Engineer: The target is a DUF1902 domain-containing protein from Enterobacterales: MGVVITRIEAFVVNVIHDDMWIAECDELGLVTEAKTYDELTEKVWEIAPELYEINGLGDHSEVFRLKFVQEQSSDSRVAL
The starting antibody Fv, with heavy (HC) and light (LC) chains each numbered sequentially, is: VH: QVQLQQSGAELVKPGASVKLSCKASGYSIILQILQWVKQRPGQGLEWIGEIIAVKDKVNYNQKFKGKATLTVDTSSSTAYMQLSSLTSEDSAVYYCANRAFAINYWGQGTTLTVSS VL: DVVMTQTPLSLPVSLGDQASISCRSSQSLVDSNGNTQLHWYLQKPGQSPKLLIYKASNLQSGVPDRFSGSGSGTDFTLKISRVEAEDLGVYFCSQYLQKTITFGGGTKLEIK

Analyst: All structures and binding changes here are predictions, not measurements.

Engineer: Does HC Tyr27Thr with HC Leu31Ala improve or worsen binding?

Analyst: It worsens predicted binding. In the starting CDR-H1, Tyr27 rests against target Glu50, Leu51 and Ile54, and Leu31 against target Ile47. The variant cannot be placed reliably. Smaller side chains probably cover this helix poorly, but neither substitution can be blamed alone.

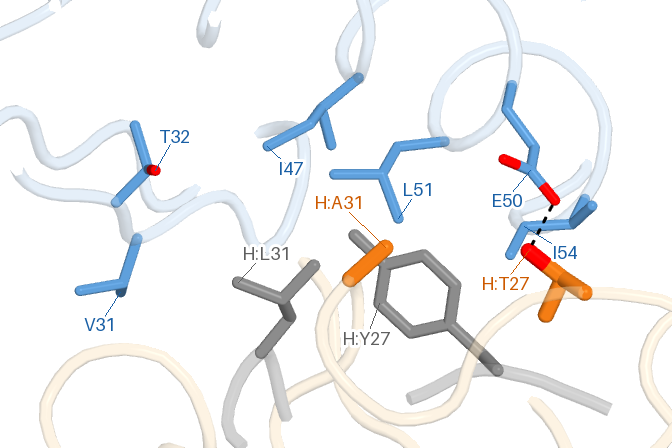
HC Tyr27Thr and Leu31Ala, with old side chains gray, new ones orange, and target residues including Ile47, Glu50, Leu51 and Ile54 blue. Only one of the repeated predictions is pictured each time, with dashes for its possible hydrogen bonds; the text counts only contacts that most of the models share.

Engineer: Where does HC Asp56Gly stand relative to the incumbent?

Analyst: Behind the starting design, by prediction. This CDR-H2 aspartate has no stable target contact, and the variant's placement is uncertain, so contacts don't explain the loss. Glycine may loosen the loop.

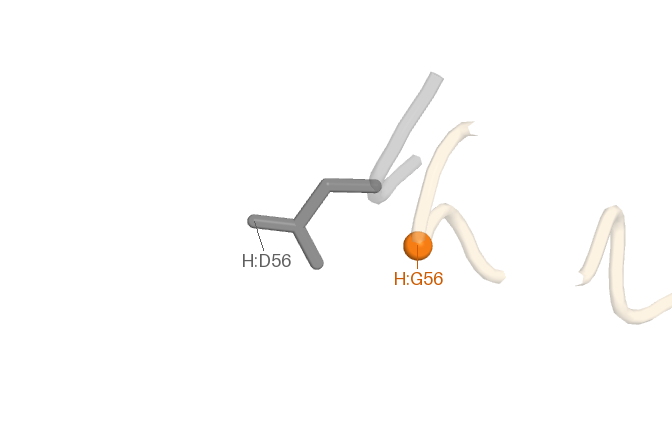
HC Asp56Gly, with no target residue close enough to show.

Engineer: Is my colleague right that HC Ala100Leu binds more poorly?

Analyst: Yes, it is expected to. Ala100 in CDR-H3 sits against target Asn55. No dependable binding arrangement emerges with leucine, which may be too bulky there.

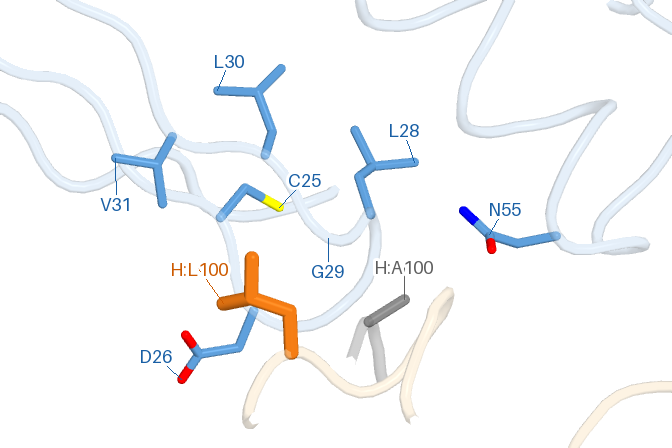
HC Ala100Leu with target Asp26, Leu28, Gly29 and Asn55.

Engineer: Does HC Ala53Pro push affinity up or down?

Analyst: Predicted affinity goes up, and this design becomes the incumbent. Neither residue at this CDR-H2 position engages the target steadily. Proline might stiffen the loop between HC Ile52 and Val54, which both touch target Val31.

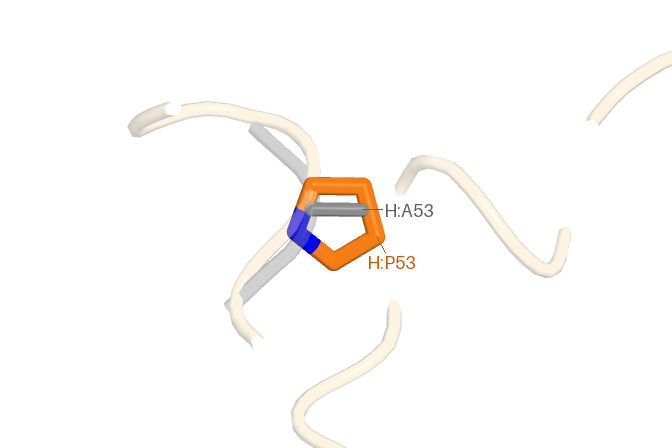
HC Ala53Pro, with no target residue nearby.

Engineer: Which binds more tightly, HC Tyr27Met or the incumbent?

Analyst: The incumbent, as modelled. Tyrosine spans target Glu50, Leu51 and Ile54, whereas methionine reaches only Leu51. A slim, flexible chain seems a poor replacement for a broad ring along this helix.

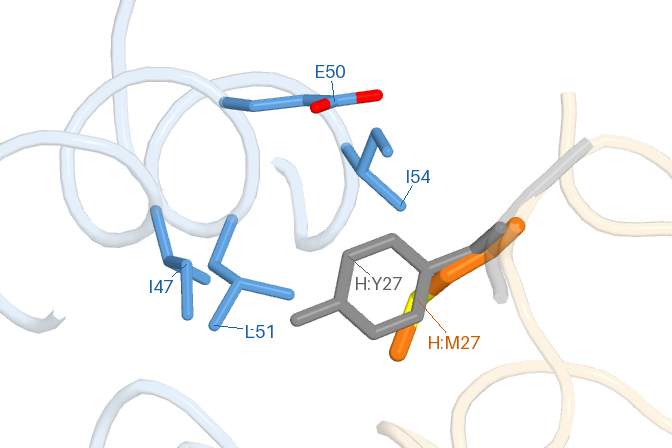
HC Tyr27Met with target Ile47, Glu50, Leu51 and Ile54.

Engineer: Is HC Lys55Leu an upgrade?

Analyst: Yes, a predicted upgrade, and it is carried forward. This CDR-H2 lysine touches target Val31 and forms a salt bridge with target Glu24. Leucine keeps Val31 and exchanges Glu24 for target Ile22. Covering these nonpolar side chains plausibly outweighs a charge pair that must compete with water.

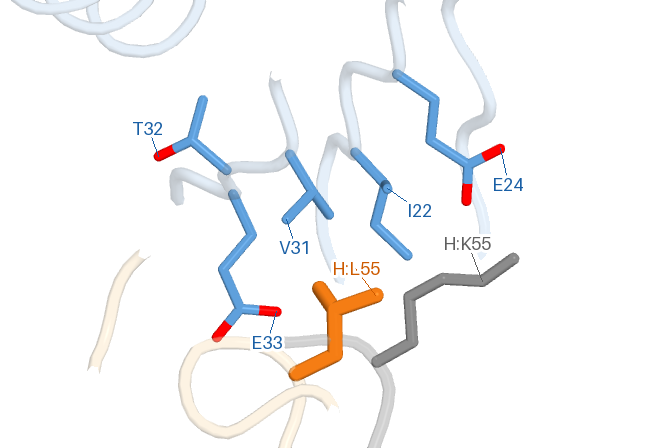
HC Lys55Leu with target Ile22, Glu24 and Val31.

Engineer: Does HC Tyr27Arg improve or worsen binding?

Analyst: It worsens computed binding. Like methionine, arginine keeps target Leu51 but loses Glu50 and Ile54, and it forms no salt bridge with that glutamate. HC Val2 picks up target Ile54, apparently without making up for the ring.

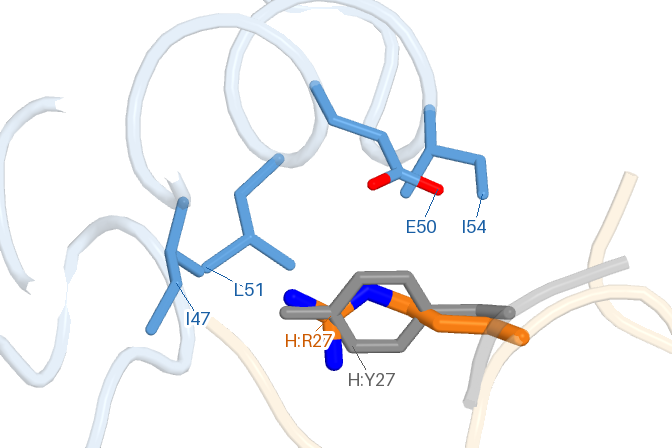
HC Tyr27Arg with target Glu50, Leu51 and Ile54.

Engineer: Where does LC Gln98Lys stand against the incumbent?

Analyst: Level in the predictions, so glutamine stays. Neither side chain at this CDR-L3 position holds a target contact, leaving the added charge without an evident partner.

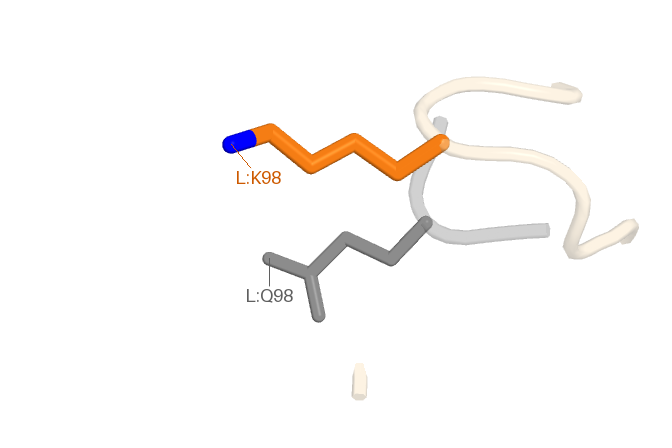
LC Gln98Lys, with no target residue in range.

Engineer: My colleague thinks HC Leu55Ile binds more poorly. Is that true?

Analyst: No, predicted binding is comparable, and leucine stays. Isoleucine retains target Ile22 and Val31 and adds Glu33. The isomers probably supply similar nonpolar cover, with little gained from the extra contact.

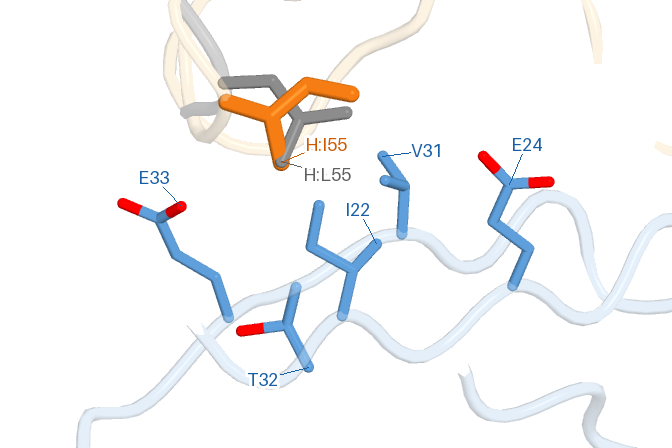
HC Leu55Ile with target Ile22, Val31 and Glu33.

Engineer: Does HC Arg99Lys move affinity up or down?

Analyst: Neither, by prediction, so arginine remains. Its salt bridge from CDR-H3 to target Asp26 disappears, and lysine only grazes target Gly29. That suggests the bridge contributes little overall, although both residues are positive, so the charge itself could still matter.

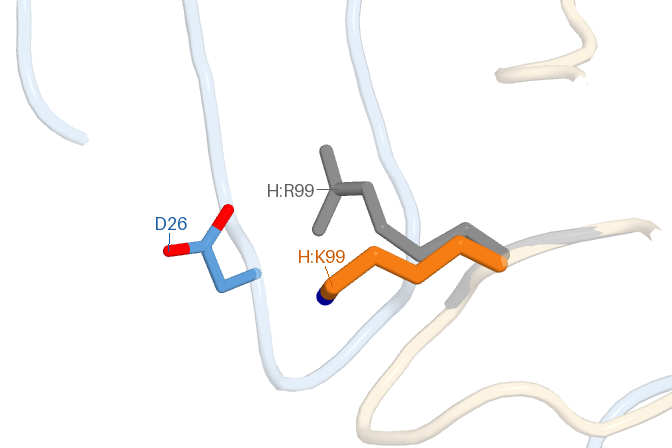
HC Arg99Lys with target Asp26.

Engineer: Which binds more tightly, LC Asn33Ser or the incumbent?

Analyst: They are modelled as equivalent, and the incumbent stays. This CDR-L1 asparagine brushes target Val12 and Asn14, while serine makes no lasting contact. Such a marginal touch appears dispensable.

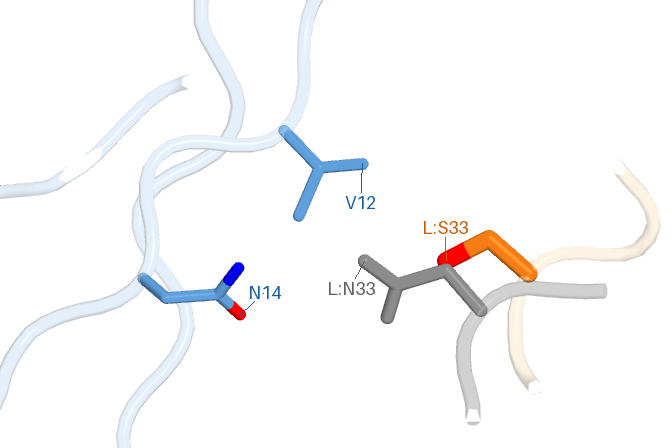
LC Asn33Ser with target Val12 and Asn14.

Engineer: Is HC Leu31Ile with HC Leu55Phe an upgrade?

Analyst: No, it is a large predicted downgrade. HC Ile31 keeps target Ile47 and adds Glu50, Leu51 and Ile54. HC Phe55 keeps target Val31 but trades Ile22 for Thr32 and Glu33. Elsewhere, HC Tyr27 leaves target Leu51 and hydrogen-bonds to Glu53, HC Val2 meets target Ile54, and HC Tyr105 loses its hydrogen bond to the Ile54 backbone.

Altered branching and a bulky ring may disturb the fit despite the new contacts, but their effects cannot be separated.

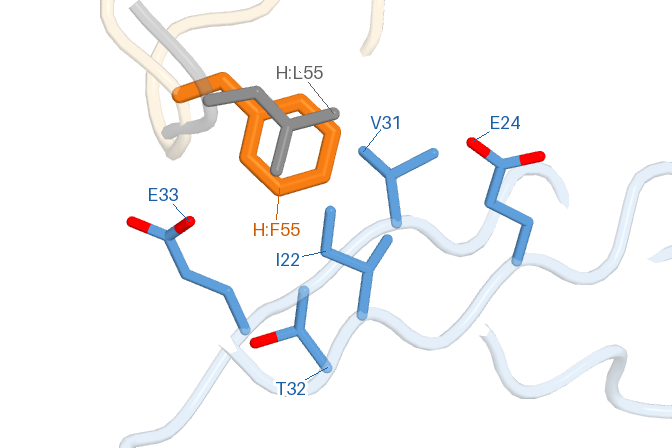
HC Leu55Phe with target Ile22, Val31, Thr32 and Glu33.

Engineer: Does HC Ile29Ser with HC Tyr105Asn improve or worsen binding?

Analyst: It improves predicted binding, and both substitutions are kept. In CDR-H1, Ile29 has no settled contact, whereas serine hydrogen-bonds to target Glu50 and touches Leu51. In CDR-H3, Asn105 gives up tyrosine's packing against target Ile54 but preserves the bond to its backbone.

The binder also shifts. HC Tyr27 exchanges target Leu51 for packing and a hydrogen bond with Glu53, and HC Ile30 gains target Ile54. HC Leu31 loses target Ile47, and HC Leu55 loses target Ile22. Small polar residues may let the loops settle against the helix, though neither substitution earns the credit alone.

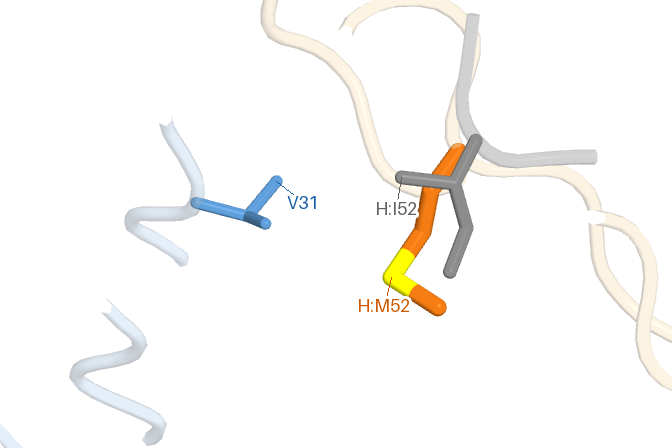
HC Ile52Met with target Val31.

Engineer: How does HC Ile52Met, which precedes that pair, compare with the incumbent it is made from, carrying just HC Ala53Pro and Lys55Leu?

Analyst: It is predicted to be level, so isoleucine stays and the pair is built without methionine. Both residues at this CDR-H2 position cover target Val31, and with methionine HC Ile33 also meets target Gly29. Either nonpolar side chain seems adequate. The next incumbent therefore comes from HC Ile29Ser with Tyr105Asn.

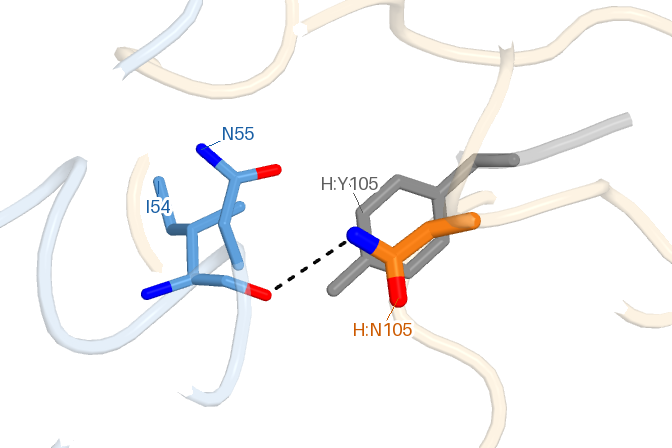
HC Tyr105Asn with target Ile54 and Asn55.

Engineer: Does HC Leu55Ile with LC Asn58Asp bind more poorly than that incumbent, as my colleague suspects?

Analyst: No, computed binding is comparable, and neither substitution is kept. Leucine and isoleucine both touch target Val31 and Glu33, although HC Val54 loses Val31 in the variant. In CDR-L2, neither Asn58 nor Asp58 engages the target steadily. A conservative swap and an unpartnered charge plausibly change little.

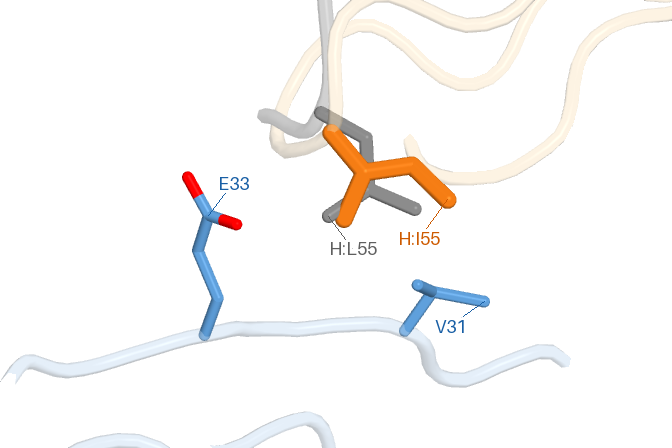
HC Leu55Ile with target Val31 and Glu33.

Engineer: Which design is best overall?

Analyst: The one with HC Ile29Ser, Ala53Pro, Lys55Leu and Tyr105Asn, predicted to bind far better than the start through a confidently modelled interface: VH: QVQLQQSGAELVKPGASVKLSCKASGYSSILQILQWVKQRPGQGLEWIGEIIPVLDKVNYNQKFKGKATLTVDTSSSTAYMQLSSLTSEDSAVYYCANRAFAINNWGQGTTLTVSS VL: DVVMTQTPLSLPVSLGDQASISCRSSQSLVDSNGNTQLHWYLQKPGQSPKLLIYKASNLQSGVPDRFSGSGSGTDFTLKISRVEAEDLGVYFCSQYLQKTITFGGGTKLEIK

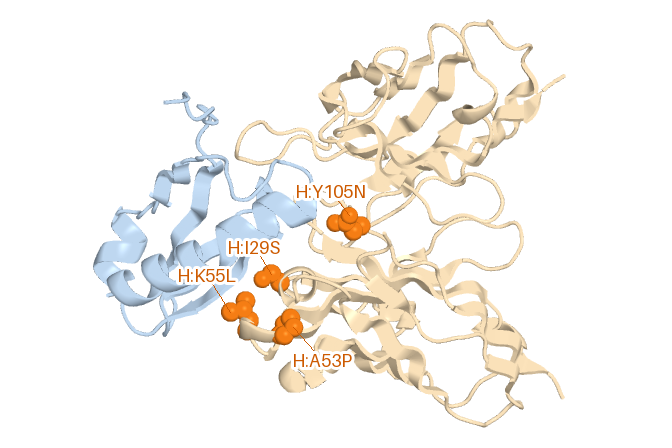
The final complex, with the target pale blue, the binder pale orange and substituted side chains as orange spheres.

Engineer: What does this target want from a binder?

Analyst: The predictions favor a heavy-chain interface. Along the target helix from Glu50 to Asn55, they favor tyrosine at HC 27 and the small polar pair HC Ser29 and Asn105, supported by HC Ile30 against Ile54 and hydrogen bonds from HC Asn98 and Asn104 to Asn55.

Around target Val31, they favor aliphatic side chains at HC 33, 52, 54 and 55, with leucine or isoleucine at 55 and proline at 53. HC Phe101 and Arg99 engage target Asp26, though the salt bridge appears optional.

They disfavor methionine or arginine at HC 27, glycine at HC 56, leucine at HC 100, and the HC pairs Tyr27Thr with Leu31Ala and, especially, Leu31Ile with Leu55Phe.